User: What is the target, and where does the binder sit on it?

Reply: The target is Pas23, possibly just one domain of it. A 94-residue minibinder lays its β-sheet across a site made of helices and neighbouring loops. All structures and outcomes here are computed predictions, not experimental measurements.

User: Here is the target sequence: MPLGTPVDPAFVLGTREHAERLTEGRHAGVQAALQWLAFSHLPEDLQRFSRPFYQTAAELLIEITVDSPELTTALNSLVEAKDWAVRAGIRAKHGRPGPVARPATVVNPPLFEEPGQ

And the starting binder: VLTKERVLAAIDRLLARSPQFSEEQVEALRQMKAILEEAEDFSAENYSPDDPDRARVRLPDKGVYIYASKGVVFLFLRRPDGDFVSLAAELEAQ

Backbone model:
């Protein structure tokens, strides 16, 4: 009598399931970053802008087998770059800017002009 | 232990389910199968003391990268344009 889970779903690059299985047993920060890079749930015409970032992340995880804060930071930088690339793709498709995601910049009360001169 | 035979068996199982994959994915599986059948330098590296099933095989001159962990094998083919095609399957438990 078979006792194991049936061998059933193929896991395809860019799905959340592929990301979950690829990072099983890795540090939680690594797991979270690859989940953010999954793209199969995006509209089909936007997936092409996200796909390269997932591919790069997967290659890094194949090559860098020891987790570290540096690896998590590299993967999170890819997440940020992916968000900008998708916004740029939306602009190119629609001829207007998508919502702006600015790099982490300290935005204090507006300094529209040099204060007081 | 990740062997060539186990990887080829996983590819054959995916090919048997090919109607659910794109033509690009099926072609990638066929190419990886042909590459692995002719490879004389297949060598799996086990690299985790915490997971002895964690292994990888790299054939970079052929664009083939294989990663196995916890009973799953990931098959990556880098095409000449730099794009990866990747599928994963459970390794047969036997």
């Amino acid at each position: 009598m078979p006792l194991g889970t049936p061998v059933d779903p193929a896991f395809v690059l860019g799905t959340r399931e592929h990301a979950e299985r690829l990072t099983e047993g890795r540090h939680a920060g690594v797991q979270a970053a690859l989940q953010w890079l999954a793209f199969s749930h995006l509209p089909e015409d936007l997936q092409r802008f996200s796909r390269p970032f997932y591919q790069t992340a997967a290659e890094l995880l194949i090559e860098i087998t020891v987790d570290s804060p540096e690896l998590t930071t590299a993967l999170n930088s890819l997440v940020e770059a992916k968000d900008w690339a998708v916004r740029a793709g939306i602009r190119a498709k629609h001829g207007r800017p998508g919502p702006v995601a600015r790099p982490a910049t300290v935005v204090n009360p507006p300094l529209f002009e040099e204060p007081g001169q | 232990v990740l062997t060539k035979e186990r990887v080829l068996a996983a590819i054959d199982r995916l090919l048997a389910r090919s109607p659910q994959f794109s033509e690009e994915q099926v072609e990638a599986l066929r190419q990886m199968k042909a590459i692995l059948e002719e490879a004389e330098d297949f060598s799996a590296e086990n690299y985790s003391p915490d997971d002895p099933d964690r292994a990888r095989v790299r054939l970079p001159d052929k664009g083939v990268y294989i990663y196995a962990s916890k009973g799953v094998v990931f098959l990556f083919l880098r095409r000449p344009d730099g794009d990866f095609v990747s599928l994963a399957a459970e390794l047969e438990a036997q």

Which residues form the site?

Reply: The target's helices supply H18, R21, L22, R51, Q55, A58, E59, I62 and E63. Its loops supply D8, A10, F11, V12, L13, E24, G25 and T65.

User: How does the binder change A89I rank against the starting design?

Reply: Far above it in predicted binding. A89, on the binder's fourth strand, has no steady contact with the target, whereas isoleucine packs against target D8. The larger branched side chain probably fills unused space beside that loop, and it also suits a β-strand. Along the same strand, binder F84 gains a backbone hydrogen bond to target R51. A89I becomes the best design so far, and the next step builds on it.

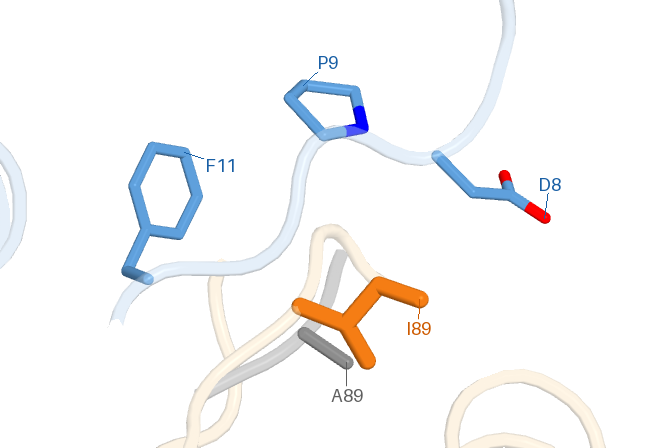
A89I beside target D8, P9 and F11, with the old side chain gray, the new one orange and target residues blue. The close-ups each come from a single predicted structure, whose polar contacts are dashed; the text goes by what most predictions agree on, which may be fewer bonds.

User: Does S86G improve the fit at the interface?

Reply: No, predicted binding worsens greatly. S86, also on the fourth strand, pairs its backbone with target L13, packs against that leucine and hydrogen bonds to target H18. The glycine variant cannot be placed reliably on the target. Losing the side-chain contacts or loosening the strand may be responsible in this design, and the change is set aside.

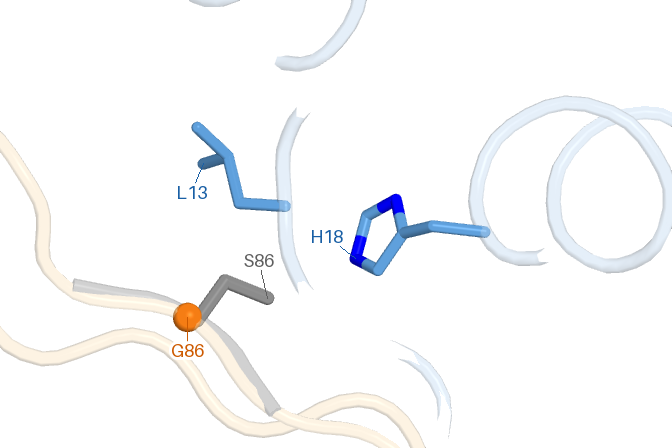
S86G laid onto the earlier design's pose, with target L13 and H18.

User: Is E90Q an upgrade or a downgrade?

Reply: A predicted downgrade. E90, further along that strand, forms a salt bridge with target R21, while glutamine only grazes target P9 and R21. The two side chains are similar in size, so the negative charge seems to be what counts. E90 stays.

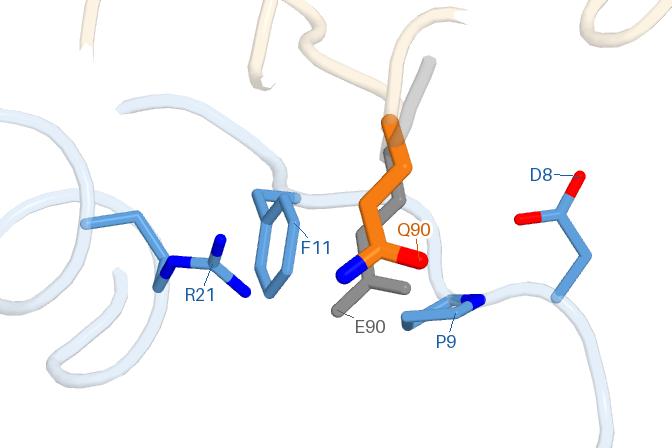
E90Q with target D8, P9, F11 and R21.

User: Where does D83Y stand against the best design so far?

Reply: Far below it, by prediction. D83, early in the fourth strand, rests against target Q55 and hydrogen bonds to it. Tyrosine leans on target R51 instead, and the backbone of binder G82 picks up a bond to Q55. A bulky neutral ring is probably a poor substitute for a short acid beside an arginine, so D83 remains.

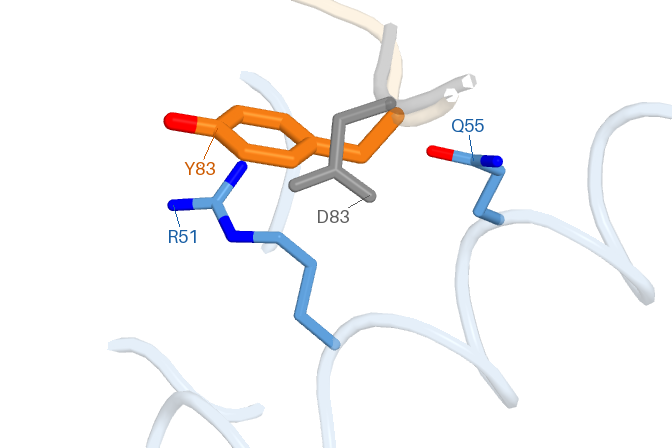
D83Y with target R51 and Q55.

User: Does L14V make the surfaces match better?

Reply: No, binding is expected to be much worse. L14, in the binder's first helix, only brushes target A10, yet the valine variant has no dependable docked position. So faint a contact does not explain the result. Valine is shorter and less suited to helices, so it may unsettle the binder itself. L14 is kept.

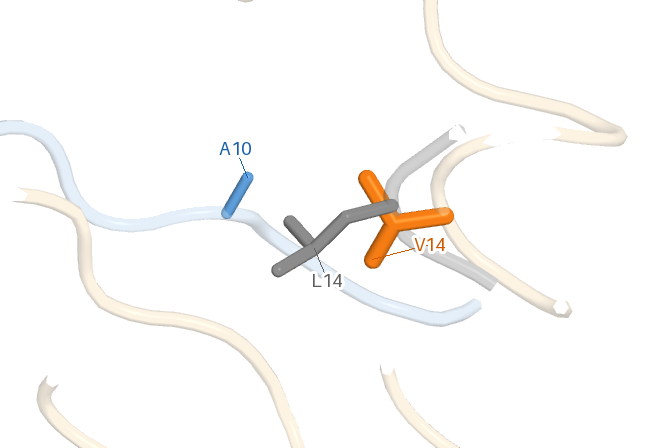
L14V laid onto the earlier design's pose, with target A10.

User: Is F74H a step up or down?

Reply: A large step down in the predictions. F74, on the third strand, lies against target H18, R21 and L22. Histidine keeps a ring, but a smaller and more polar one, and the complex becomes uncertain. The patch probably needs a nonpolar face to cover the leucine and the arginine's hydrocarbon stem. F74 stays.

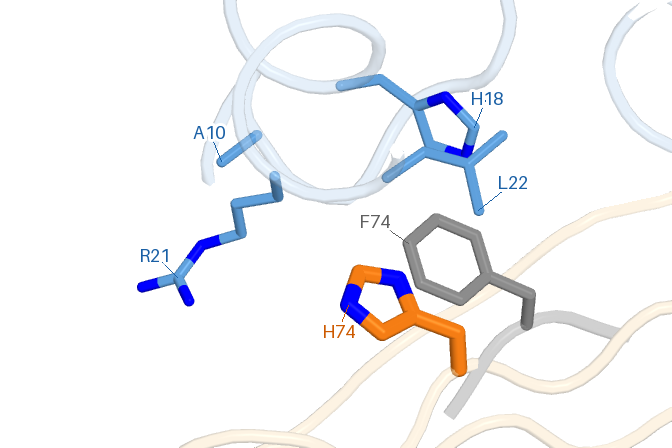
F74H with target A10, H18, R21 and L22.

User: How does F74D rank?

Reply: Far below the best design so far in modelled binding. Phenylalanine's contacts with target H18, R21 and L22 again give way to an unresolved arrangement. An acid might seem a natural partner for R21, but aspartate offers little nonpolar surface, and burying its charge beside L22 is likely costly. It is not kept.

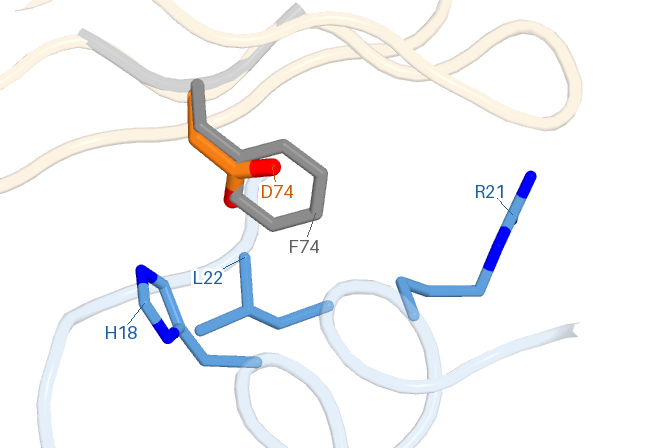
F74D laid onto the earlier design's pose, with target H18, R21 and L22.

User: Does F84L improve complementarity?

Reply: Yes, predicted binding improves. On the fourth strand, both residues pack against target Q55 and E59 and make backbone hydrogen bonds to target R51 and Q55. Binder D83 even loses its contacts with Q55, so the contacts do not account for the gain. Leucine may simply sit more comfortably against this helix. The best design so far is now A89I+F84L.

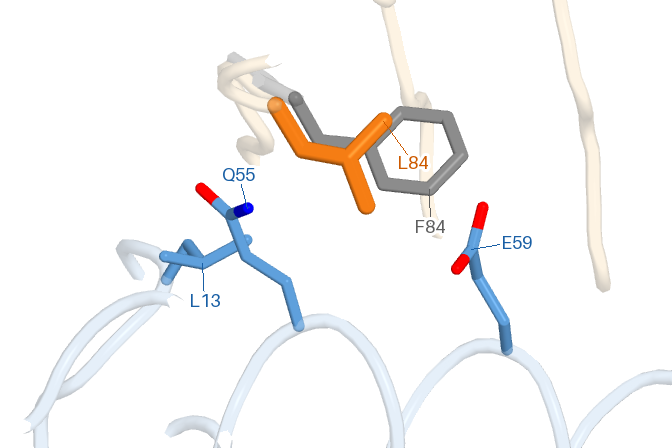
F84L with target L13, Q55 and E59.

User: Is A88F an upgrade or a downgrade?

Reply: A large predicted downgrade. A88, on the fourth strand, nestles against target F11 and pairs backbones with it. Phenylalanine reaches target A10, E17, H18 and R21 instead, and the binder shifts. The F11 pairing disappears, as do the contacts of binder R13 and R17 with target D8. The ring appears too big to let the strand lie close, so A88 is retained.

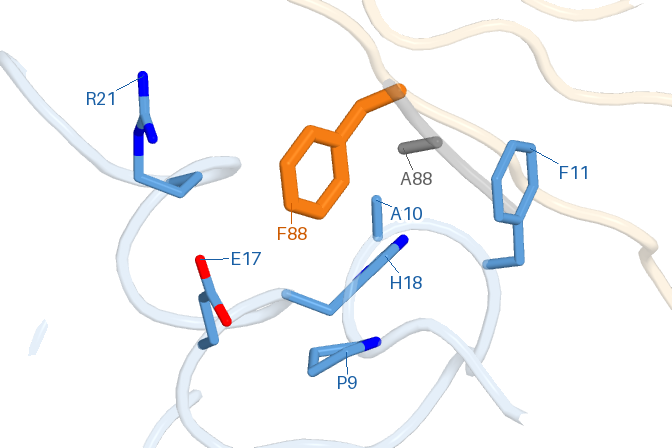
A88F with target P9, A10, F11, E17, H18 and R21.

User: Where would F74M place?

Reply: Far below the best design so far, as computed. Methionine touches the same target residues as phenylalanine, H18, R21 and L22, but nearby packing suffers: binder Y67 loses target I62, and binder V72 loses target F11. A new salt bridge from binder K70 to target E24 does not make up for it. Together with histidine and aspartate, this suggests that the position needs a broad, flat, nonpolar ring. F74 remains.

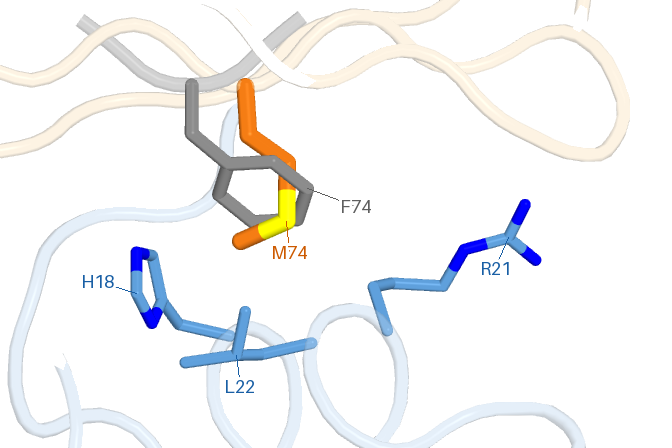
F74M with target H18, R21 and L22.

User: Does S86M give a better fit?

Reply: No, modelled binding worsens sharply. Serine sits tight against target L13 and H18, and with methionine no convincing complex emerges. A long side chain probably lacks room where the backbones meet, and it cannot replace the hydroxyl's bond to H18. The change is dropped.

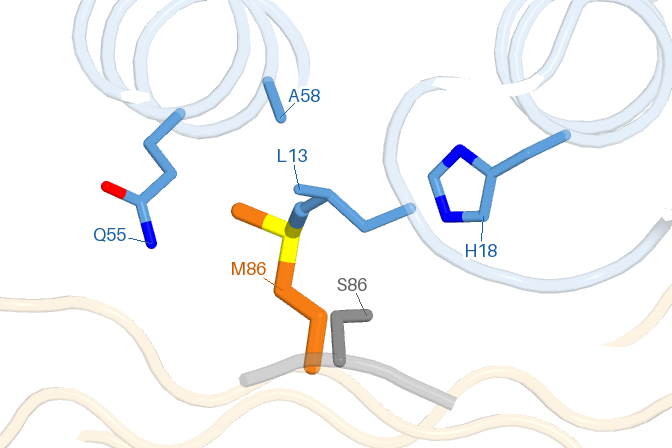
S86M with target L13, H18, Q55 and A58.

User: Is R13E a move up or down?

Reply: Down, according to the predictions. Binder R13, in the first helix, forms a salt bridge with target D8, while glutamate finds no lasting partner. Binder R17 and I89 also lose their packing against D8. Putting a negative charge near that acid likely pushes the loop away, so R13 stays.

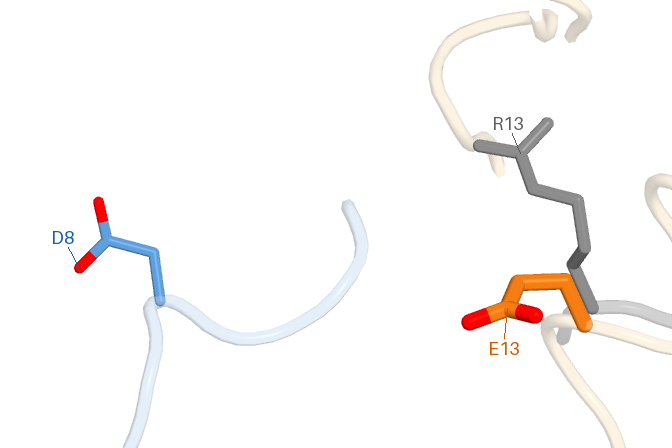
R13E with target D8.

User: How does D83S rank against the best design so far?

Reply: Below it in predicted binding. In the present design, D83 forms a salt bridge with target R51. Serine only skims target Q55, and binder L84 loses its backbone bond to R51. Since a small and a large neutral residue both fare worse here, the charge probably matters. D83 is kept.

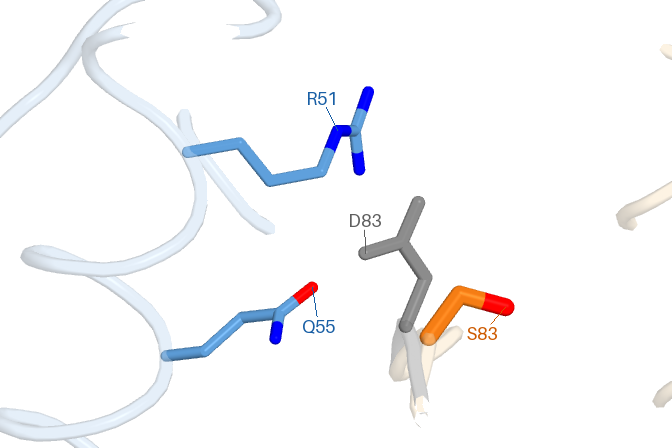
D83S with target R51 and Q55.

User: Does I89N improve the interface?

Reply: No, binding is predicted to be far worse. Isoleucine packs against target D8, which asparagine hardly reaches. Binder V72 also loses target F11, and binder L84 its backbone bond to target R51. With alanine and asparagine both well behind, a sizeable nonpolar residue that favors strands seems best, even beside an acid. I89 remains.

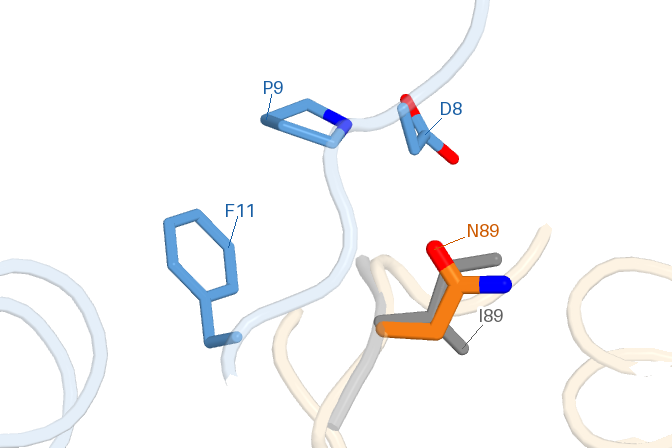
I89N with target D8, P9 and F11.

User: Is S86W an upgrade or a downgrade?

Reply: A steep downgrade in computed binding. Serine's backbone pairing with target L13 and its bond to target H18 give way to a complex that cannot be modelled with confidence. As with methionine, crowding is the likely cause, and tryptophan is not carried forward.

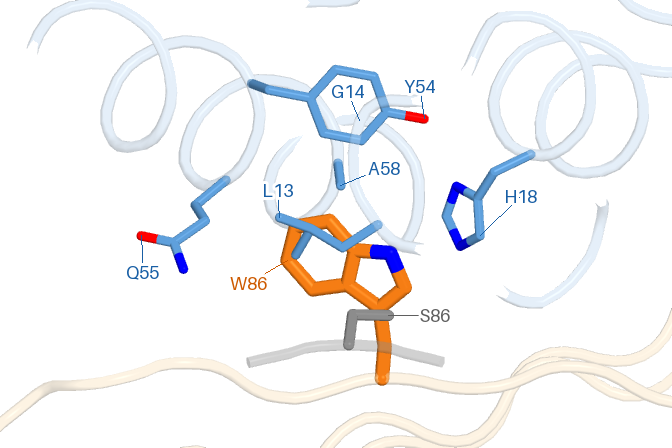
S86W with target L13, G14, H18, Y54, Q55 and A58.

User: How does S86G rank when made on A89I+F84L?

Reply: Above the best design so far in predicted binding. Glycine gives up serine's packing on target L13 and its bond to target H18, but keeps the backbone pairing. Binder L84 now packs against L13, binder D83 regains its hydrogen bond to target Q55, and binder K70 makes a backbone bond to target R21.

The same change fares far worse in the earlier design, which differs only in having F84. Perhaps glycine lets the strand settle closer only when the smaller leucine is nearby, although the uncertain earlier structure leaves this open. A89I+F84L+S86G becomes the best design so far.

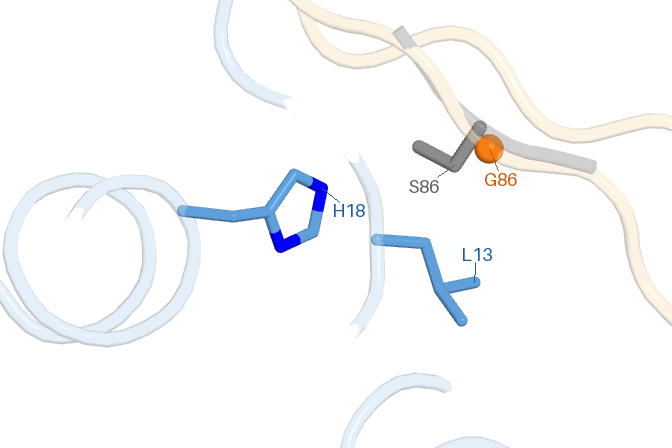
S86G with target L13 and H18.

User: Does Q20R improve complementarity?

Reply: No, predicted binding is essentially unchanged. Q20, in the first helix, has no steady target contact. Arginine forms a salt bridge with target D8, packs on target A10 and hydrogen bonds to its backbone, but binder F21 loses its contact with A10. The gains may be offset by that loss and by the cost of pinning down a flexible side chain. Q20 stays.

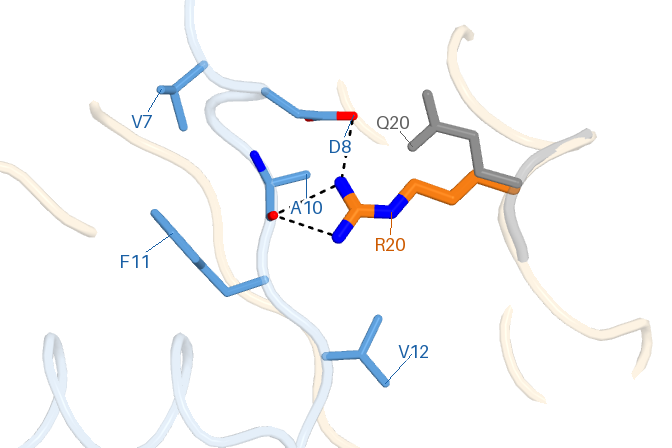
Q20R with target V7, D8, A10, F11 and V12.

User: Is G86A a step up or down?

Reply: A long way down, by prediction. Alanine keeps the backbone pairing with target L13 and adds packing against it. However, binder F76 loses L13, binder V72 loses target R21, and binder D83 loses its bond to target Q55. Even a methyl group seems to prop the surfaces apart. Serine may partly pay for its bulk by bonding to target H18, which alanine cannot do. G86 is retained.

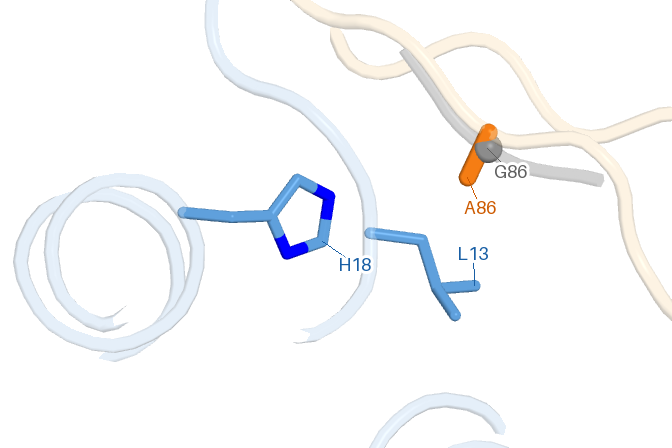
G86A with target L13 and H18.

User: Where does L87V rank?

Reply: About level with the best design so far in predicted binding. L87, on the fourth strand, packs against target V12, whereas valine only brushes target F11. The lost contact may matter little, or valine's preference for strands may compensate. With no clear gain, L87 stays.

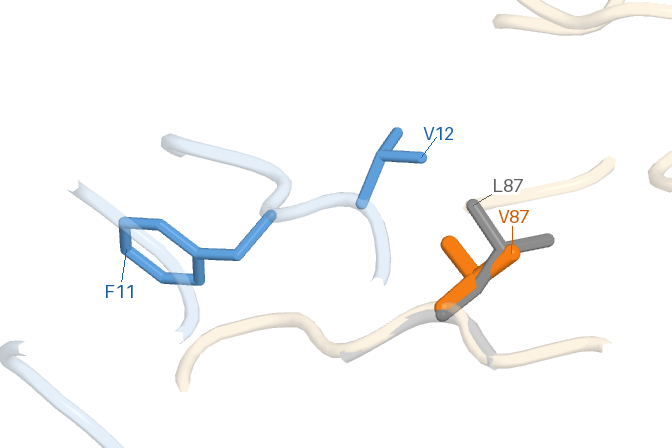
L87V with target F11 and V12.

User: Which design is best overall?

Reply: A89I+F84L+S86G, which is predicted to bind far better than the starting design and has a confidently modelled interface.

Its sequence is: VLTKERVLAAIDRLLARSPQFSEEQVEALRQMKAILEEAEDFSAENYSPDDPDRARVRLPDKGVYIYASKGVVFLFLRRPDGDLVGLAIELEAQ

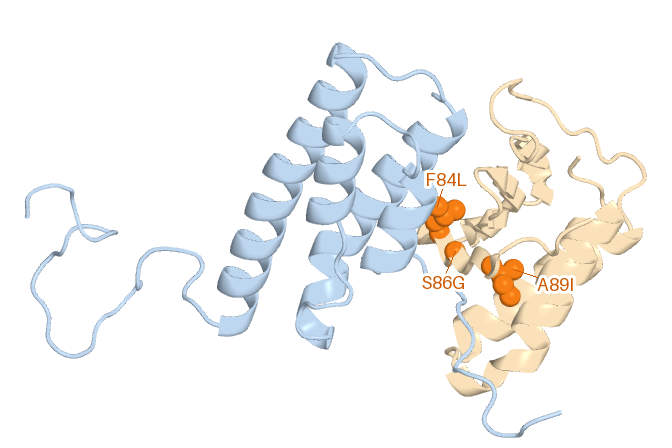
The whole final complex, with the target pale blue, the binder pale orange and side chains that differ from the start as orange spheres.

User: So what does this target want from a binder?

Reply: The predictions favor a strand lying close along the target's F11 to L13 loop, paired through the backbone at binder positions 86 and 88. Both need to be small: alanine at 88, and glycine at 86 when 84 is leucine, but serine when it is phenylalanine. Nonpolar side chains do best on either side, with leucine at 84 and isoleucine at 89.

On the neighbouring strand, the predictions favor phenylalanine at 74, over target H18, R21 and L22. Binder Y67 and F76 extend that packing, and binder R56, R58 and R78 meet target E63 and E59, though none of these is varied. Charge pairing is favored between binder R13 and target D8, binder D83 and target R51, and binder E90 and target R21.

The predictions argue against bulk at 86 or 88, polar or flexible replacements at 74, asparagine at 89, valine at 14, and neutralizing or reversing those paired charges. Arginine at 20 and valine at 87 make little predicted difference.